# Tuning a nanobody against a diguanylate cyclase domain

The target was a diguanylate cyclase domain-containing protein from Gammaproteobacteria, possibly just one domain of it.

Target sequence: AHDSLTGLPNRVTFNELLDQSIKLARRDQSKCAVLFIDLDRFKIINDSLGHAAGDLLLVETSRRLRACLAESDVVARFGGDEFVVILN

Starting nanobody: QVQLVETGGGLVQAGGSLRLSCAASGNIFSIILMGWFRQAPGKQRELVAAILSNGIPVYADSVKGRFTISRDNTKGSVYLQMNSLKPEDTAVYYCAAVSATGFSDFSAYWGRGTQVTVSS

A model of the two together, with the target as the first chain:
């Protein structure tokens, strides 16, 4: 249930974690937010530098996203250049 | 806003070695990836090796075990040590860099290239 390139949760695991975040937000009378992130110009990078370099950038991007989020927050990769974040 | 200058190309006999250098100038602290690409006559440009600012490298299968990429982040420089050179390594070698603003706004920069010719 994890993306093999980045080690992040995949879509299936994300949906499970989102359900949990929604239930906790209702219980605690709080809110959560979902952010959809598409990487600008990633296709151009892949086209000009190739998939191996692009994959290295995806791995680095996942590390940078995780590092700027709280432990309770979730970052997932759905494939390609799409990342999704839950802010709790 | 990044400029790249390659040095170290030349003519070498098969089995020999060359070391390519690429110096970046400008906003070097925004660079997250540097690498080397090559293009032989009549062929498409291909990745040779690339390296992240944290030192993690990737290599084309055709050069694994023979080429080593390294990086000096403080100088904004990347190096390619090419050992056990073969005639099929003959190509123009290009330095490339990727800079990032924030998490996702990437820009790619290319050097002018340096010729490597391997004779038998």
């Amino acid at each position: 249930a994890h993306d093999s390139l980045t080690g992040l949760p995949n879509r299936v695991t994300f949906n499970e974690l989102l359900d949990q975040s929604i239930k906790l937000a209702r219980r605690d009378q709080s809110k959560c937010a979902v952010l959809f992130i598409d990487l600008d110009r990633f296709k151009i990078i892949n086209d000009s530098l190739g998939h191996a370099a692009g994959d290295l950038l995806l791995v680095e991007t996942s590390r940078r996203l995780r590092a700027c989020l709280a432990e309770s927050d979730v970052v997932a990769r759905f494939g390609g250049d799409e990342f999704v974040v839950i802010l709790n | 806003q990044v400029q790249l200058v390659e040095t170290g190309g030349g003519l070498v006999q098969a089995g020999g070695s060359l070391r390519l250098s690429c110096a970046a100038s400008g906003n070097i602290f925004s660079i997250i990836l540097m690498g080397w690409f090559r293009q032989a006559p009549g062929k498409q440009r291909e990745l040779v090796a690339a390296i992240l600012s944290n030192g993690i490298p990737v290599y084309a299968d055709s050069v694994k075990g023979r080429f080593t990429i390294s990086r000096d982040n403080t100088k904004g420089s990347v190096y390619l040590q090419m050992n056990s050179l073969k005639p099929e390594d003959t190509a123009v070698y290009y330095c490339a860099a990727v800079s990032a603003t924030g998490f996702s706004d990437f820009s790619a920069y290319w050097g002018r290239g340096t010729q490597v010719t391997v004779s038998s």

Residues are numbered sequentially along each chain, not by an antibody scheme. Every structure and binding effect described here was computed rather than measured.

The nanobody began with I32 and L33 of CDR1 and L52 of CDR2 against the target helix bearing L56, L57 and E60. CDR3 reached from target C68 to the L39–R41 loop and I45, while framework residues F37 and W110 covered target L49.

## Variant 1

The mutations were L to K at position 33, L to F at 52, F to L at 106 and S to A at 107. L33 had touched target L56 and L57, L52 target L56 and E60, and F106 target L39 and I45; S107 was peripheral. The result was a large predicted loss. No reliable pose emerged, perhaps because three packing residues changed at once.

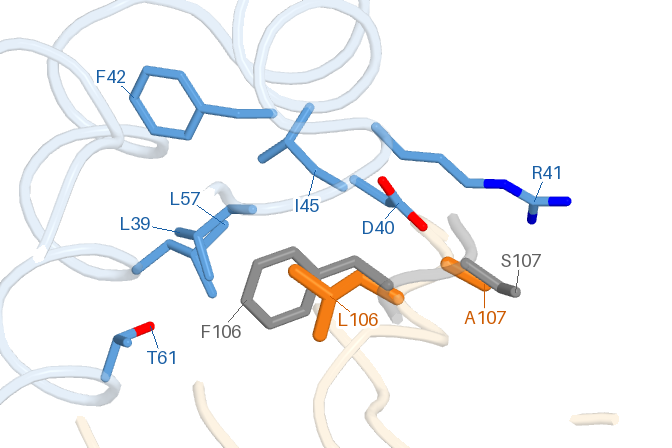
Positions 106 (F to L) and 107 (S to A) near target L39 and I45, with old side chains gray, new ones orange and target residues blue. Dashes in these pictures mark polar contacts in a single prediction; a bond that most other predictions lack is treated as absent in the text.

## Variant 2

This variant changed L to N at position 52, I to L at 56, F to Y at 103 and S to T at 107. L52 had rested on target L56 and E60, and F103 on target R64, L65 and C68; the others made glancing contact. Predicted binding was essentially unchanged, so the start remained the running best. Y103 kept the same partners, and new packing by binder L56 may have offset N52's looser fit.

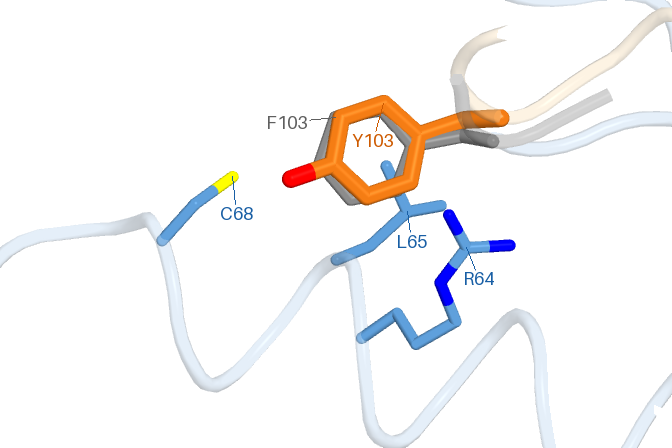
F to Y at position 103, with target R64, L65 and C68.

## Variant 3

CDR3 received F to I at position 103, D to T at 105 and F to V at 106. The phenylalanines had covered target L65 and L39, among others, and D105 had formed a salt bridge with target R41. The variant badly underperformed in silico and had no dependable pose. Losing both rings and the charge pair probably loosened the loop's hold.

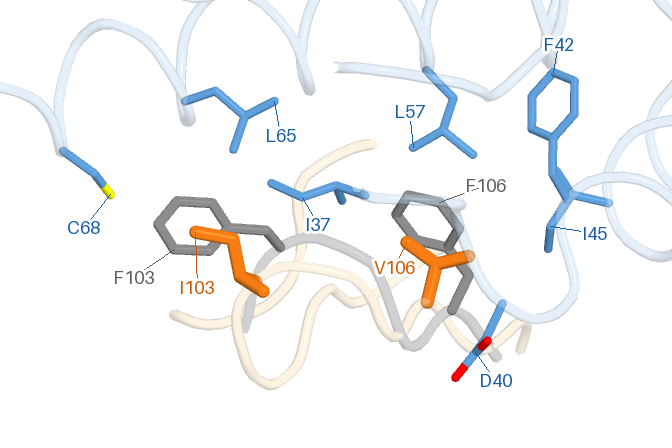
F to V at position 106 and F to I at 103, near target I45 and L65.

## Variant 4

Here L became F at position 52, I became T at 56, V became I at 58 and F became L at 106. L52 and F106 had packed on target L56 and I45 respectively, while I56 and V58 only brushed the surface. The set was predicted to weaken binding sharply, and no pose was convincing. Variant 1 shared F52 and L106, making either a suspect.

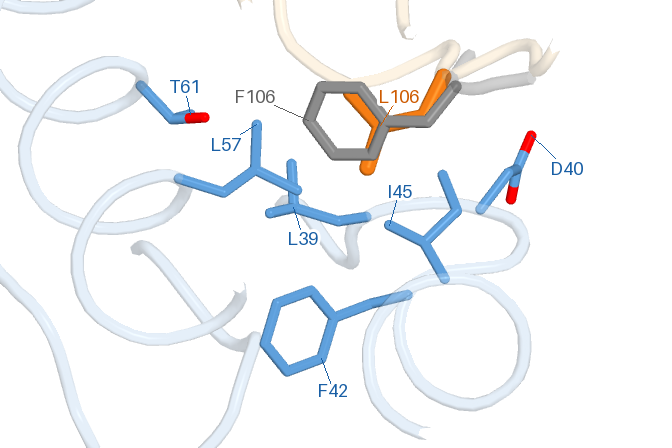
F to L at position 106, near target L39, F42 and I45.

## Variant 5

The mutations were L to F at position 33, A to D at 100 and F to W at 106, whose old side chains had met target L56 and L57, grazed R64, and covered L39 and I45, respectively. Predicted binding held level, and the start was retained. D100 formed a salt bridge with target R64, F33 added target A53, and W106 added target R41, F42 and L57. These extra contacts brought no evident benefit.

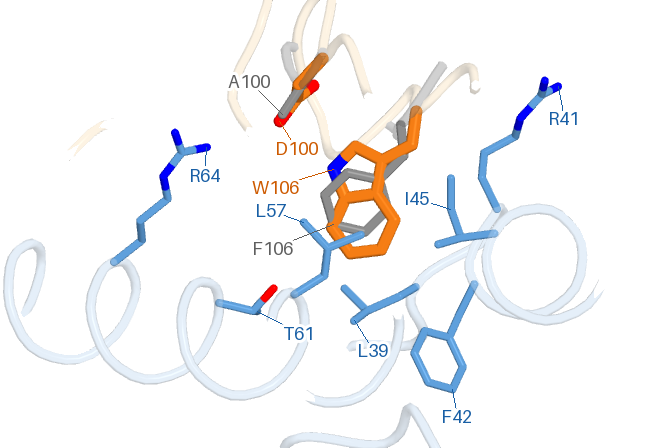
F to W at position 106 and A to D at 100, near target F42 and R64.

## Variant 6

Next came L to Y at position 52, D to W at 105 and F to G at 106, replacing residues that had engaged target L56 and E60, R41, and L39 and I45, respectively. This was a predicted loss, without a trustworthy pose. Glycine presumably left a hydrophobic patch uncovered, though the other mutations could also have contributed.

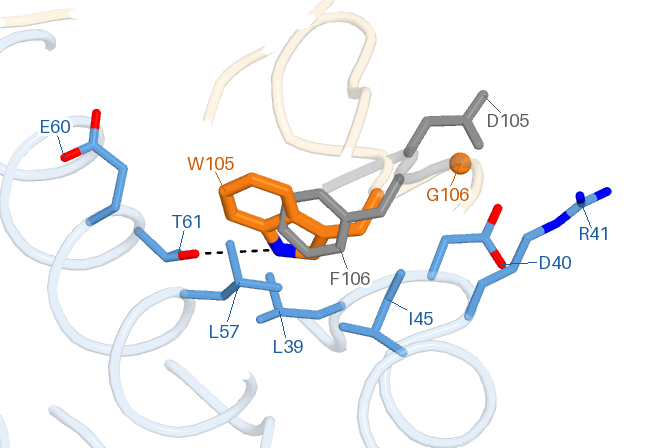
D to W at position 105 and F to G at 106, near target R41 and I45.

## Variant 7

This variant carried N to T at position 54, S to T at 104 and F to L at 106. N54 had skimmed target E60 and R63, S104 had hydrogen-bonded backbone to backbone with target D40, and F106 had lain on target L39 and I45. It outperformed the start in silico and became the running best.

T54 packed on target R63, T104 preserved the backbone bond, and L106 kept its packing while bonding to target R41 through the backbone. Leucine evidently could work here, shifting suspicion in variants 1 and 4 toward F52.

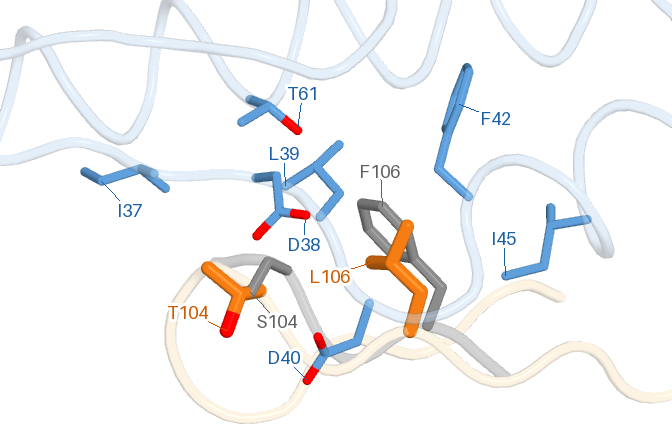
F to L at position 106 and S to T at 104, beside target L39 and D40.

## Variant 8

The mutations were V to I at position 98, F to W at 103 and T to K at 104. V98 had contacted target I45 and L57, F103 target R64, L65 and C68, and T104 target L39 and D40. They were predicted to weaken binding. I98 traded target I45 for L49, W103 moved toward target I37 and L39, and K104 lost the backbone bond. The bulkier residues may have displaced CDR3.

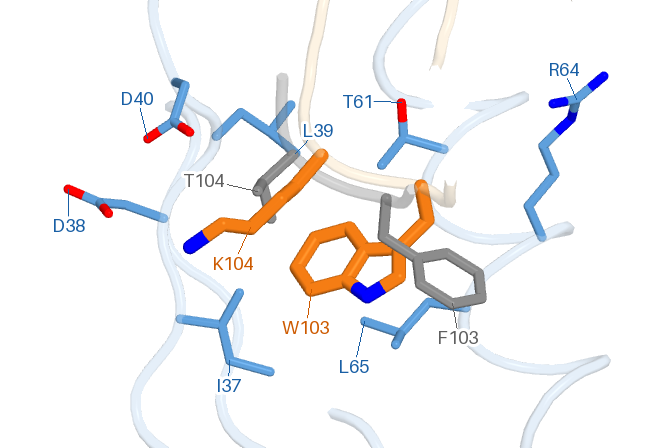
F to W at position 103 and T to K at 104, near target I37, L39 and D40.

## Variant 9

Here I became S at position 32, T became R at 104, L became G at 106 and S became N at 107. I32 had touched target L57, T104 and L106 had gripped the L39–R41 loop, and S107 lay at the margin. A large predicted loss followed, with no credible pose. Removing two hydrophobic side chains was a plausible cause.

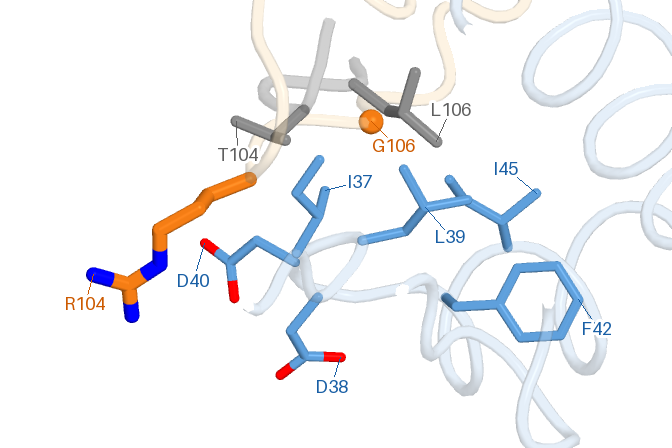
T to R at position 104 and L to G at 106, near target D40 and I45.

## Variant 10

The mutations were S to P at position 53, I to R at 56, A to I at 100 and A to L at 108. The old residues had only grazed target E60, L56, R64 and I45, respectively. This predicted gain became the running best.

P53 packed on target E60, R56 on target L56, and L108 on target I45 and L49, while I100 stayed marginal. Binder L106 also reached target F42. Filling out loose edges probably helped, although no mutation was isolated.

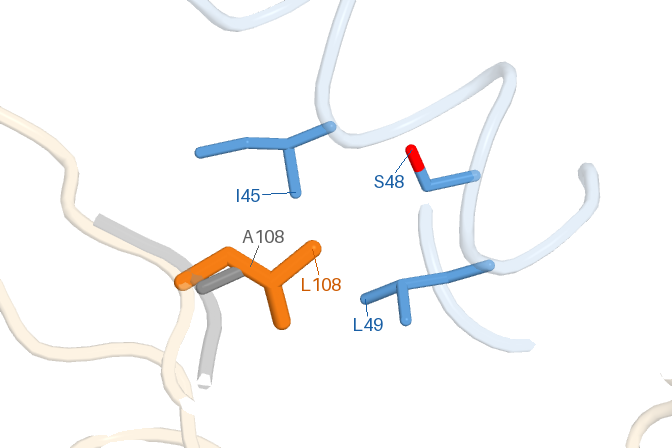
A to L at position 108, with target I45, S48 and L49.

## Variant 11

This variant changed F to I at position 29, I to N at 100, T to S at 104 and L to I at 106. F29 and I100 had brushed target R64, T104 had bonded to target D40, and L106 had nestled among target L39, F42, I45 and L57. It fell far short of the running best in silico. I29 and N100 made no lasting contact, and I106 lost target L39, suggesting that branching nearer the backbone fitted poorly.

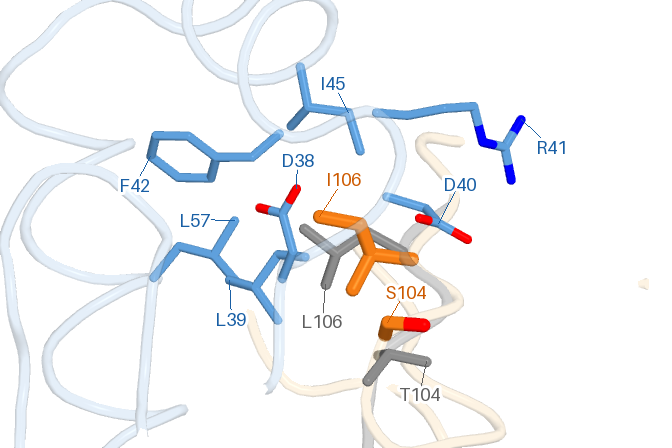
L to I at position 106 and T to S at 104, near target L39, D40 and F42.

## Variant 12

The mutations were L to T at position 33, T to S at 54 and F to Y at 103, where the old residues had packed on target A53 and L56, R63, and L65 and C68, respectively. Predicted binding weakened greatly, and the pose was uncertain. Because variant 2 had tolerated Y103, the shortened side chains were likelier causes.

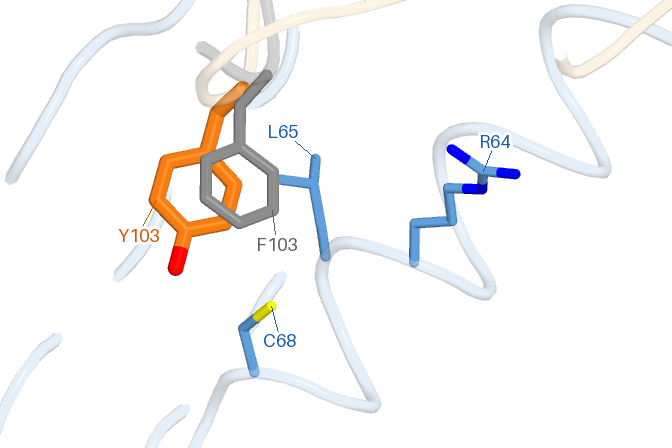
F to Y at position 103, beside target L65 and C68.

## Variant 13

Here A became M at position 50, T became Y at 54, D became R at 105 and L became I at 108. A50 had grazed target A53 and L56, T54 had met target R63, D105 now sat near the like-charged target D40, and L108 had covered target I45 and L49. The variant underperformed in silico. M50 added packing, Y54 and I108 kept their partners, and R105 removed the like-charge pairing. Binder V58 lost target A52, but the contacts did not clearly explain the result.

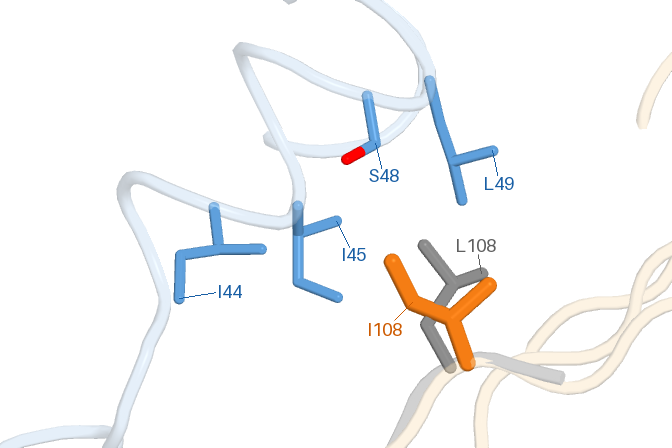
L to I at position 108, near target I45 and L49.

## Variant 14

The mutations were I to V at position 31, L to I at 33 and L to E at 52. I31 had skimmed target R64, L33 had touched target A53 and L56, and L52 had spanned target L56, V59 and E60. The predicted loss was large. E52 paired with target R63 but sat near the acidic E60, and binder T54 and R56 lost their packing. Repulsion may have unsettled CDR2.

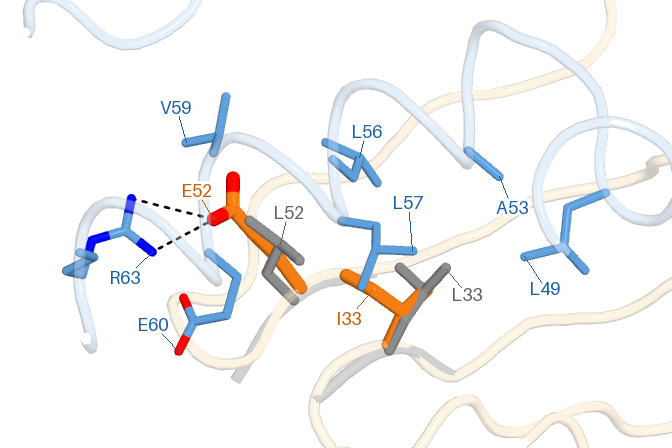
L to E at position 52 and L to I at 33, near target L56, E60 and R63.

## Variant 15

This variant carried L to Y at position 52, P to L at 57, L to M at 106 and S to T at 107. L52 and L106 had been well packed, against target L56 and F42 among others; P57 and S107 were marginal. It was predicted to weaken binding severely and gave no reliable pose. Again an aromatic at 52 accompanied a loss, possibly through crowding.

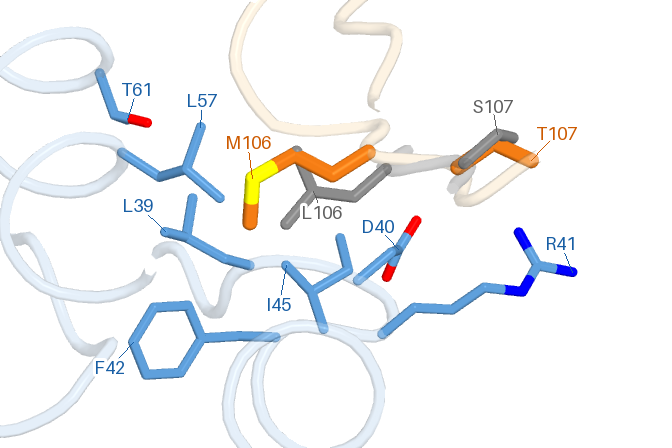
L to M at position 106 and S to T at 107, near target F42 and I45.

## Variant 16

The mutations were L to E at position 33, P to T at 57 and F to L at 103. L33 had contacted target A53 and L56, P57 had grazed target L56, and F103 had covered target L65 and C68. The variant was predicted to strengthen binding and became the running best.

E33 packed on target A53 and L57 and hydrogen-bonded to the latter's backbone. T57 stayed peripheral, L103 retained target C68, and binder L47 and R56 gained target A53 and V59, respectively. The new bond may have helped, but was not tested alone.

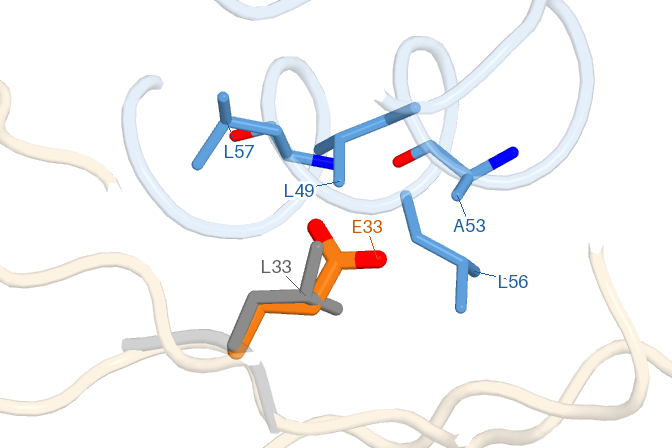
L to E at position 33, with target A53, L56 and L57.

## What the target favors

Variant 16 was the overall best, combining the mutations of variants 7, 10 and 16 for a large predicted gain over the start.

Final sequence: QVQLVETGGGLVQAGGSLRLSCAASGNIFSIIEMGWFRQAPGKQRELVAAILPTGRTVYADSVKGRFTISRDNTKGSVYLQMNSLKPEDTAVYYCAAVSITGLTDLSLYWGRGTQVTVSS

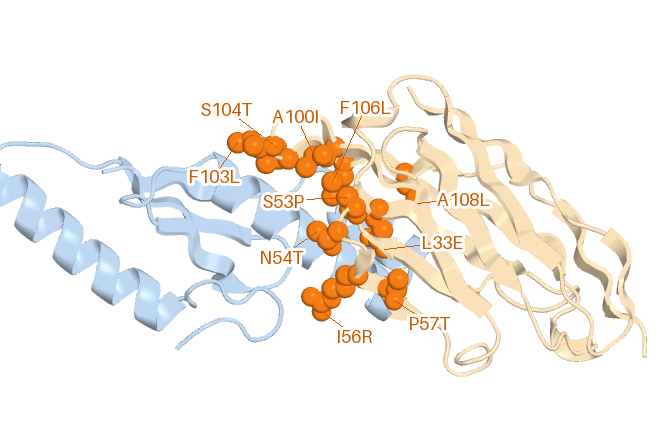
The whole final complex, target pale blue and binder pale orange, with side chains that differ from the start as orange spheres.

The predictions favored hydrophobic cover in two regions. Binder L106 and L108 covered target L39, F42, I45 and L49, alongside a compact T104 bonded to the backbone of target D40. Binder I32, L52 and V58 lined the helix around target L56 and L57, with P53, T54 and R56 extending the packing. Position 33 accepted a glutamate able to hydrogen-bond, and 103 needed no ring to reach target C68.

Mutations came in groups, so the cautions are inferences. The predictions disfavored aromatic or acidic residues at 52, long basic residues at 104, and glycine or β-branched residues at 106. Added salt bridges did not by themselves signal a predicted gain.